# Shaping a minibinder for a Rap1a immunity protein domain

The surface this binder covers is mostly helical, with glycines set among hydrophobic side chains, a few polar groups, and a neighbouring loop bearing phenylalanines. It belongs to a Rap1a immunity protein domain-containing protein from *Parashewanella spongiae*.

Target sequence: MWKKALVATLAVASSTTSADFFDGNELVHRLNGGDANTSFSKGLAAGFIVGVYDTVGSKYCPPSNIYTGQLYLVVRKYLDANPEQLQSPASKLVEEAVAEAFPCDKPYK

Starting binder, 67 residues: SDADDRAVELFERHVRQAYAETTDPLVVLAKLLGYVKGQLAANGGLMSEKLARELIKEIEKAIRALQ

A model of the two together, with the target as the first chain:
């Protein structure tokens, strides 16, 4: 009952513009705490990373119970190593970080 | 719908995870806002665009109410 009431309440909202996606520069900025070095900005970036990961991560071979702290470090390492790509969409960069860190290839050949 | 019900269940799981990670309600809301934005941006079919945008609007409203 309450799940349906929650969904019904949210469904009443009117449409707005779709122009609020991050690029890599914004993601790095928020990971650093934003202008005020706040936990709010860090939380926003962390949530974004997990949201992308939950959507695309099954295409790759991460540990089944990856700790979210490890995921943040994997993404931050990729962003730091690829500053020339930071104008790309942040979701693309997060996916690329996961693909690089967790390929489905075996360690031996 | 059943798809919307599943998306709500996953969102609620992440609500519980966010509350396990911090006691600051603004930081919880920031994590939830980011999560929905990440799913929308990745566009992988897990959460419908309409549901995601409605959740963003409600989360932003809640953030403003706490500031």
């Amino acid at each position: 009952m309450w799940k349906k009431a929650l969904v019904a309440t949210l469904a009443v909202a009117s449409s707005t513009t779709s122009a609020d996606f991050f690029d890599g520069n914004e993601l790095v900025h928020r990971l650093n705490g934003g202008d005020a070095n706040t936990s709010f900005s860090k939380g926003l970036a962390a949530g974004f990373i997990v949201g992308v990961y939950d959507t695309v991560g099954s295409k790759y071979c991460p540990p089944s119970n990856i700790y979210t702290g490890q995921l943040y470090l994997v993404v931050r390492k990729y962003l730091d190593a690829n500053p020339e790509q930071l104008q790309s969409p942040a979701s693309k960069l997060v996916e690329e970080a996961v693909a690089e860190a967790f390929p489905c290839d075996k360690p031996y050949k | 719908s059943d798809a919307d019900d599943r998306a709500v269940e996953l969102f609620e799981r992440h609500v519980r995870q966010a509350y396990a990670e911090t006691t600051d309600p603004l930081v919880v809301l920031a994590k939830l806002l980011g999560y929905v934005k990440g799913q929308l941006a990745a566009n992988g079919g897990l959460m419908s665009e309409k549901l995601a945008r409605e959740l963003i609007k409600e989360i932003e409203k809640a953030i403003r109410a706490l500031q």

The binder began with its second helix lying along the target from Ser39 to Thr55. A script chose substitutions, applying each set to the best design so far. All structures and outcomes here were computed, not measured by experiment.

## Step 1: Val27→Asp, Lys31→Ala, Leu55→Val

This variant was predicted to be strongly destabilizing for binding. In the second helix, Asp27 traded packing on target Ser39 for a hydrogen bond, while Ala31 only grazed target Gly43, which lysine had covered. Position 55 stayed off the interface. The binder shifted and its Ala30 left target Leu44, so lost packing may have outweighed the new bond.

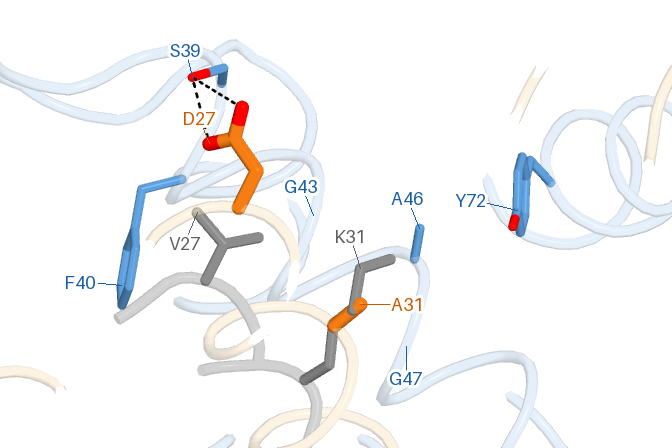
Val27→Asp and Lys31→Ala near target Ser39 and Gly43, with old side chains gray, new ones orange and target residues blue. Here and below, any dashes link polar atoms that lie close in one sampled model; only those that persist from model to model count as bonds in the text.

## Step 2: Leu33→Pro

For this substitution, the computed verdict was very unfavorable. Leucine had rested on target Leu44; proline hardly reached it, and binder Val27 and Ala30 lost contacts too. Proline cannot donate a backbone hydrogen bond and probably distorted the binding helix.

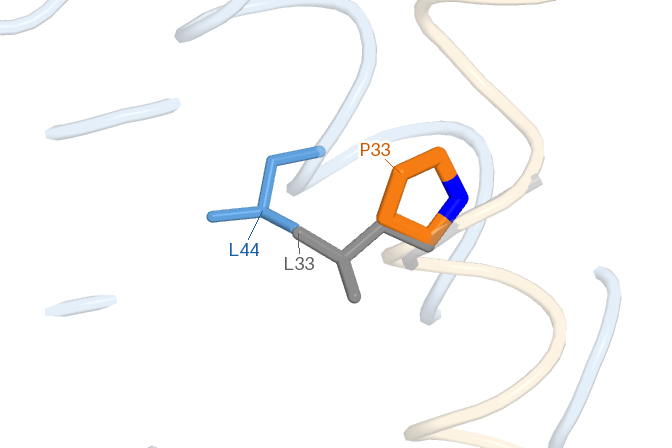
Leu33→Pro beside target Leu44.

## Step 3: Glu9→Lys, Ala30→Val, Lys57→Pro

With these in place, the modelled binder underperformed the best design so far. Val30 kept alanine's partners, target Phe40, Gly43 and Leu44, and position 9 touched nothing. Pro57 lost lysine's faint contacts, while binder Val27 and Ile63 came away from the target. Either the bulkier valine or a proline in the third helix could be responsible.

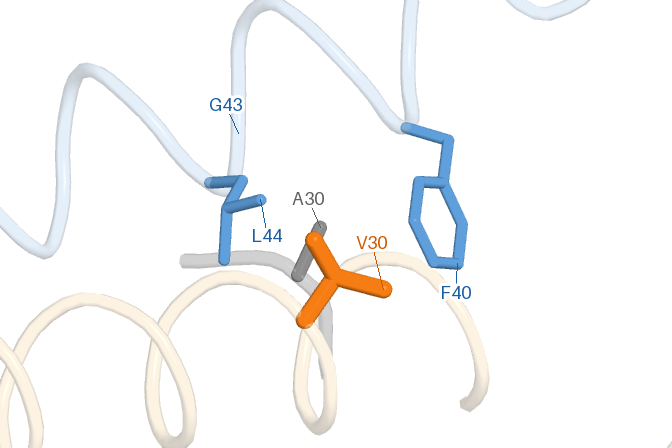
Ala30→Val with target Phe40, Gly43 and Leu44.

## Step 4: Lys31→Leu

This change was predicted to be neutral for binding. The pose moved, but leucine lay on target Gly43 as lysine had, suggesting that the contact relies on lysine's hydrocarbon stem more than its charge.

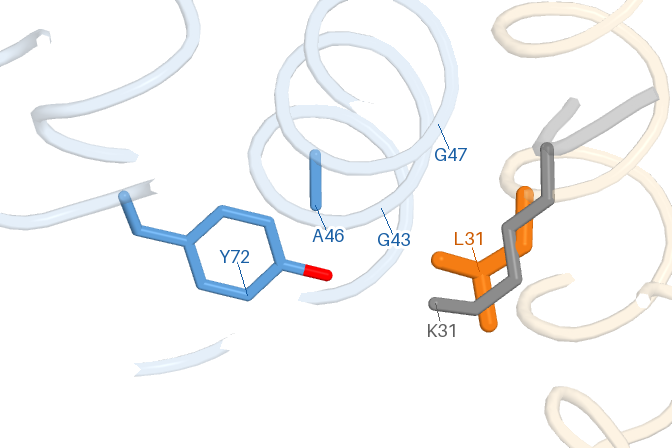
Lys31→Leu near target Gly43 and Gly47.

## Step 5: Ala30→Met, Leu33→Val, Gly38→Trp

The predicted verdict on this trio was strongly unfavorable, and no reliable binding arrangement emerged. Binder Ala30 and Leu33 had both met target Leu44, while Gly38 had sat close to target Phe48, Gly51 and Val52. Crowding by the larger residues is plausible, though their effects cannot be separated.

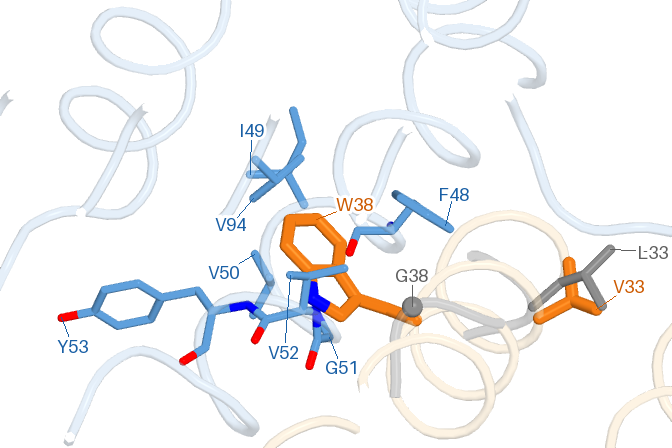
Gly38→Trp and Leu33→Val, overlaid on the earlier design's pose, with target Phe48, Gly51 and Val52.

## Step 6: Leu40→Val

Carrying this substitution, the binder appeared to match the best design so far in predicted binding. The shorter side chain lost target Phe21. In the shifted pose, however, binder Arg13 formed a salt bridge with target Asp54 and binder Glu21 hydrogen-bonded to target Thr68, perhaps compensating.

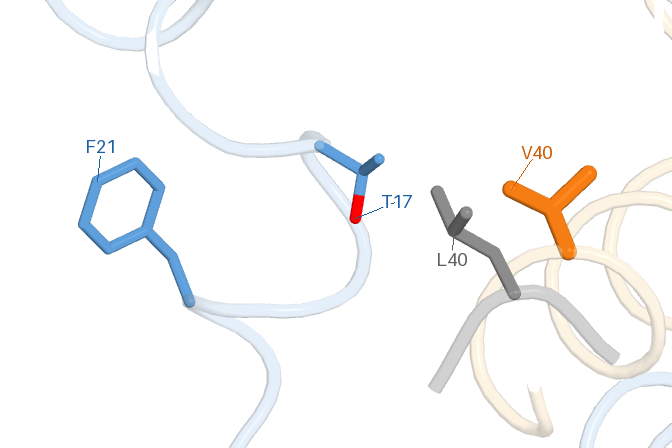
Leu40→Val near target Thr17 and Phe21.

## Step 7: His14→Thr

The computed effect on binding was neutral. From the first helix, histidine had only brushed target Val50 and Asp54. Threonine made no lasting contact, so those light touches seem dispensable.

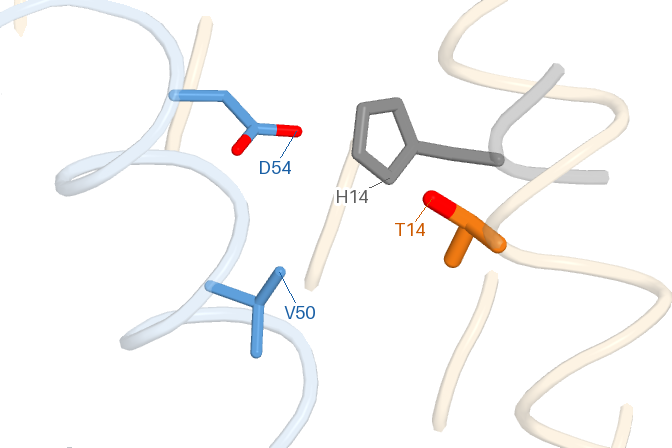
His14→Thr near target Val50 and Asp54.

## Step 8: His14→Gln

Here the predicted verdict was favorable, and this became the best design so far. Glutamine retained only a faint contact with target Val50, and the pose shifted. The contacts do not explain the gain.

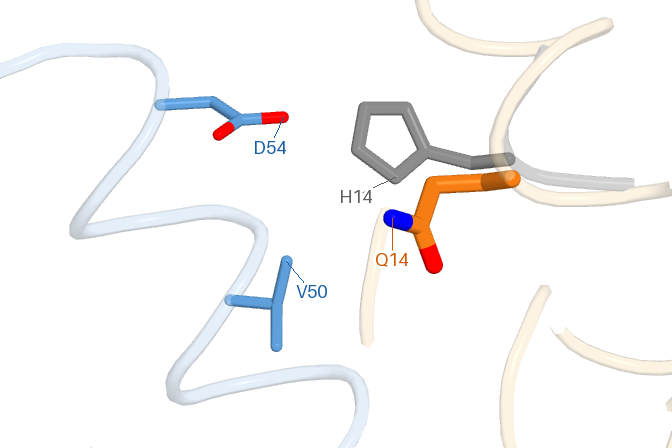
His14→Gln near target Val50 and Asp54.

## Step 9: Leu26→Asn, Gly34→Leu, Leu40→Val

With all three, the modelled binder fell far behind the best design so far. Asn26 loosened leucine's packing on target Phe40, and Val40 lost light contacts with the target loop. Leu34 reached target Phe22, Leu44, Gly47 and Phe48, but without glycine's backbone hydrogen bond to Phe48. Binder Leu33 and Ile63 also disengaged. Since Val40 was tolerated earlier, the other substitutions are likelier causes.

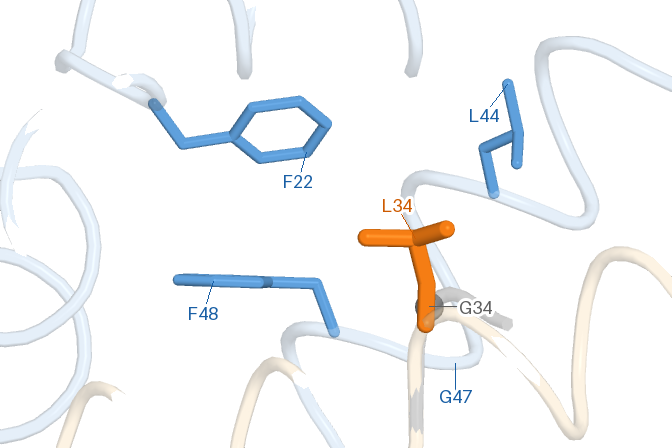
Gly34→Leu among target Phe22, Leu44, Gly47 and Phe48.

## Step 10: Glu9→Arg

This charge reversal in the first helix was predicted to be neutral. Neither side chain held a contact with the target, and new packing between binder Leu46 and target Asp54 brought no clear benefit.

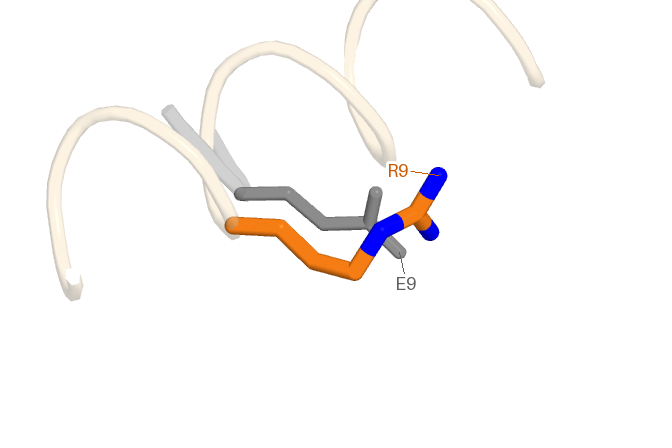
Glu9→Arg, with no target residue close enough to draw.

## Step 11: Glu49→Ala

The computed binding verdict for this one was neutral. Position 49, in the third helix, made no steady contact before or after, so its charge probably mattered little.

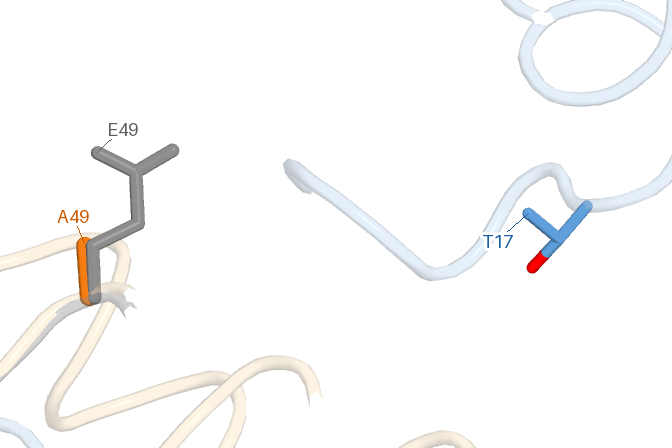
Glu49→Ala with target Thr17.

## Step 12: Gly38→Tyr

With tyrosine here, predicted binding dropped far below the best design so far. The ring found target Thr55, but the binder moved: its Gly34 lost the backbone bond to target Phe48, its Gln39 left Gly51, and its Ala41 left Phe48. Glycine, lacking a side chain, apparently let the helices approach closely.

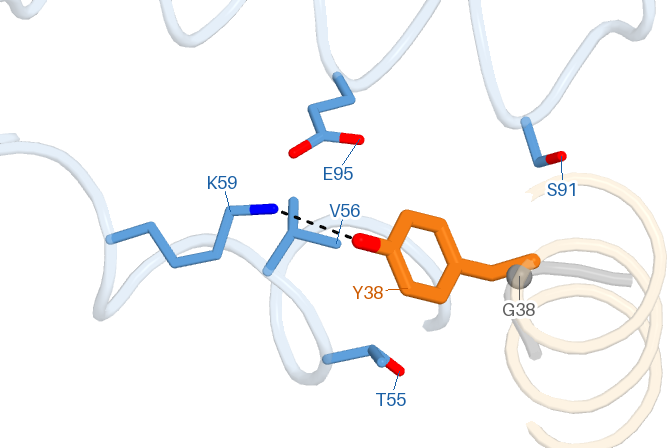
Gly38→Tyr near target Thr55 and Val56, with the old binder overlaid on the new pose.

## Step 13: Lys31→Trp

This variant was predicted to destabilize binding. Tryptophan settled on target Gly47 instead of Gly43, and neighbouring binder Ala30 lost Gly43 as well. Leucine had been tolerated, so the broad ring may be too bulky.

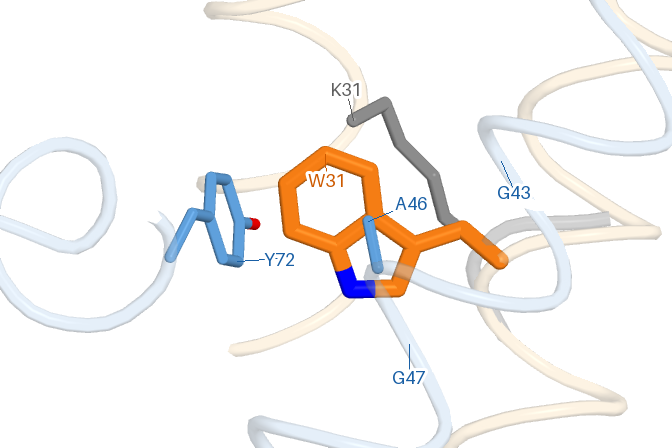
Lys31→Trp near target Gly43 and Gly47.

## Step 14: Leu33→Met, Gly38→Met, Arg53→Trp

For this combination, the modelled verdict was heavily unfavorable. Met33 lost target Leu44, and Trp53 gave up arginine's salt bridge to target Asp20. Met38 pressed on target Phe48, Gly51, Val52 and Thr55, yet the same neighbouring contacts vanished as with Tyr38. That repetition suggests crowding at position 38 contributed.

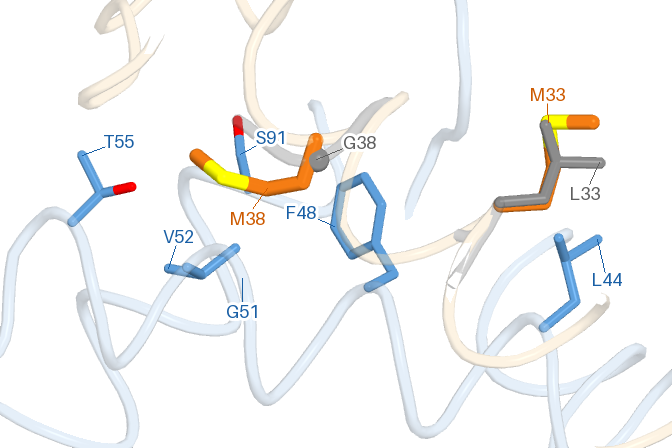
Gly38→Met and Leu33→Met with target Leu44, Phe48, Gly51 and Val52, the old binder overlaid on the new pose.

## Step 15: Lys37→Met, Gln39→Ala, Glu54→Lys

With these substitutions, the binder was predicted to outbind the best design so far, and it took that place. Lysine at 37 had touched only target Phe48; methionine added Phe21 and Phe22, an aromatic cluster suited to a flexible, nonpolar chain. Ala39 just skimmed target Gly51, where glutamine had packed, and binder Lys54 stayed off the interface.

Binder Leu40, Ala41 and Leu46 gained target Ala19, Asp20 and Asp54 respectively, though binder Tyr35 lost packing on Gly47. Met37 is an appealing explanation, but it was never tested alone.

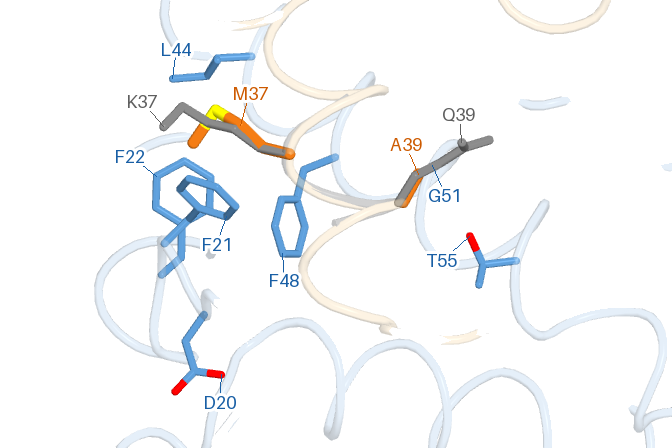
Lys37→Met and Gln39→Ala with target Phe21, Phe22, Phe48 and Gly51.

## Step 16: Glu21→Val, Ala30→Arg, Leu46→Ala

The predicted effect was a large destabilization of binding. Arg30 kept target Phe40 but lost Gly43 and Leu44, and binder Val27 and Ile63 pulled away. In the binder's loop, Ala46 held target Thr55 but not Asp54, while Val21 lost a slight touch on target Thr68. A long, charged arginine seems ill suited to alanine's snug, nonpolar site, though the blame may be shared.

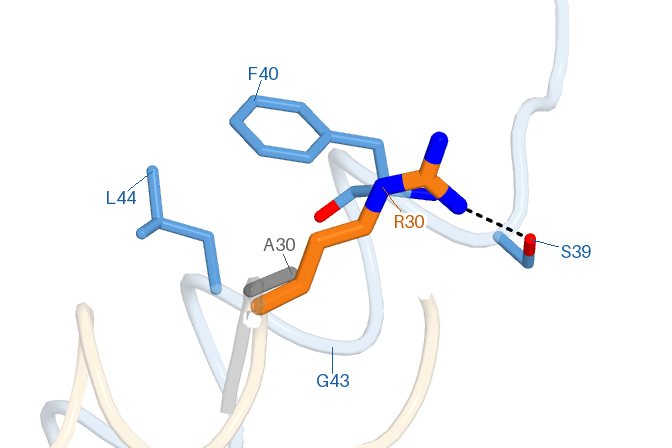
Ala30→Arg with target Phe40, Gly43 and Leu44.

## Step 17: Ala42→His

The computed verdict on this swap was unfavorable. Alanine had nestled against target Val52 and Thr55; histidine reached instead to Val56 and hydrogen-bonded to Glu95. Binder Leu40 lost target Ala19, and Ala41 lost both Asp20 and a backbone bond to Ser91. The new bond apparently could not repay those losses.

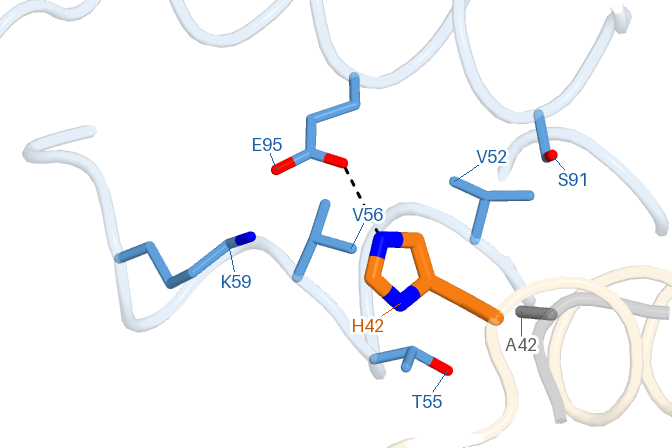
Ala42→His near target Val52, Thr55, Val56 and Glu95.

## Step 18: Ala39→Arg

With arginine here, the modelled binder trailed the best design so far. Where alanine had made only light contacts, arginine packed on target Gly51 and hydrogen-bonded to Thr55. Binder Leu46 lost target Asp54, so the longer chain may have disturbed nearby packing.

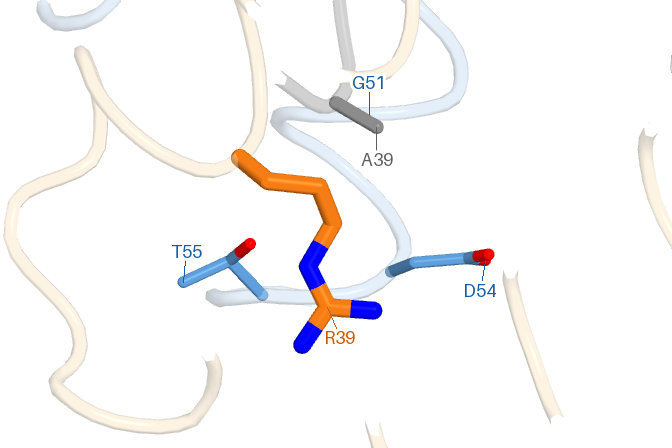
Ala39→Arg with target Gly51, Asp54 and Thr55.

## Step 19: Tyr35→Pro

This change was predicted to be severely destabilizing, leaving no trustworthy pose. Tyrosine had covered target Val50, Gly51 and Asp54, hydrogen-bonded to Asp54, and made a backbone bond with Gly47. Proline removes the ring and hydroxyl and probably disrupts the helix too.

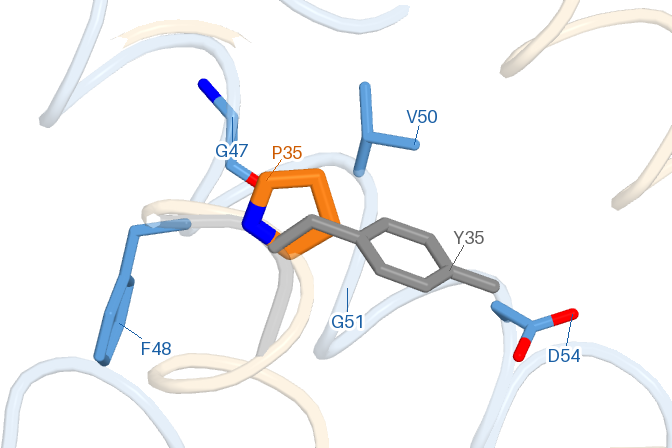
Tyr35→Pro with target Gly47, Val50, Gly51 and Asp54.

## The final design

The best design overall came from step 15, carrying His14→Gln, Lys37→Met, Gln39→Ala and Glu54→Lys. It was predicted to bind better than the starting design, with a confidently modelled interface.

Final sequence: SDADDRAVELFERQVRQAYAETTDPLVVLAKLLGYVMGALAANGGLMSEKLARKLIKEIEKAIRALQ

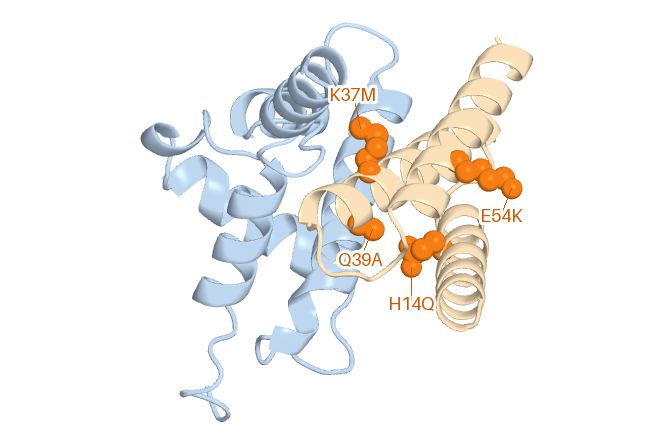
The whole final complex, with the target pale blue, the binder pale orange and side chains that differ from the start as orange spheres.

## What this target wants

The predictions favor an unbroken second helix with small residues where it meets the target most closely: Gly38 near target Gly51, Ala42 against Val52 and Thr55, and, on evidence from combined substitutions, Ala30 and Gly34.

Around these, they favor larger, mostly nonpolar side chains: binder Leu33 on target Leu44, Tyr35 across Val50 and Gly51 with a hydrogen bond to Asp54, and probably Met37 among the phenylalanines. Binder Val27, Ala41, Leu46 and Ile63 extend the contact surface. Position 31 accepted lysine or leucine, alanine beat arginine at 39, and glutamine was preferred at 14 for unclear reasons.

The models argue against prolines in the binding helix, bulky rings at 31, 38 or 42, and new hydrogen bonds bought at the expense of neighbouring packing.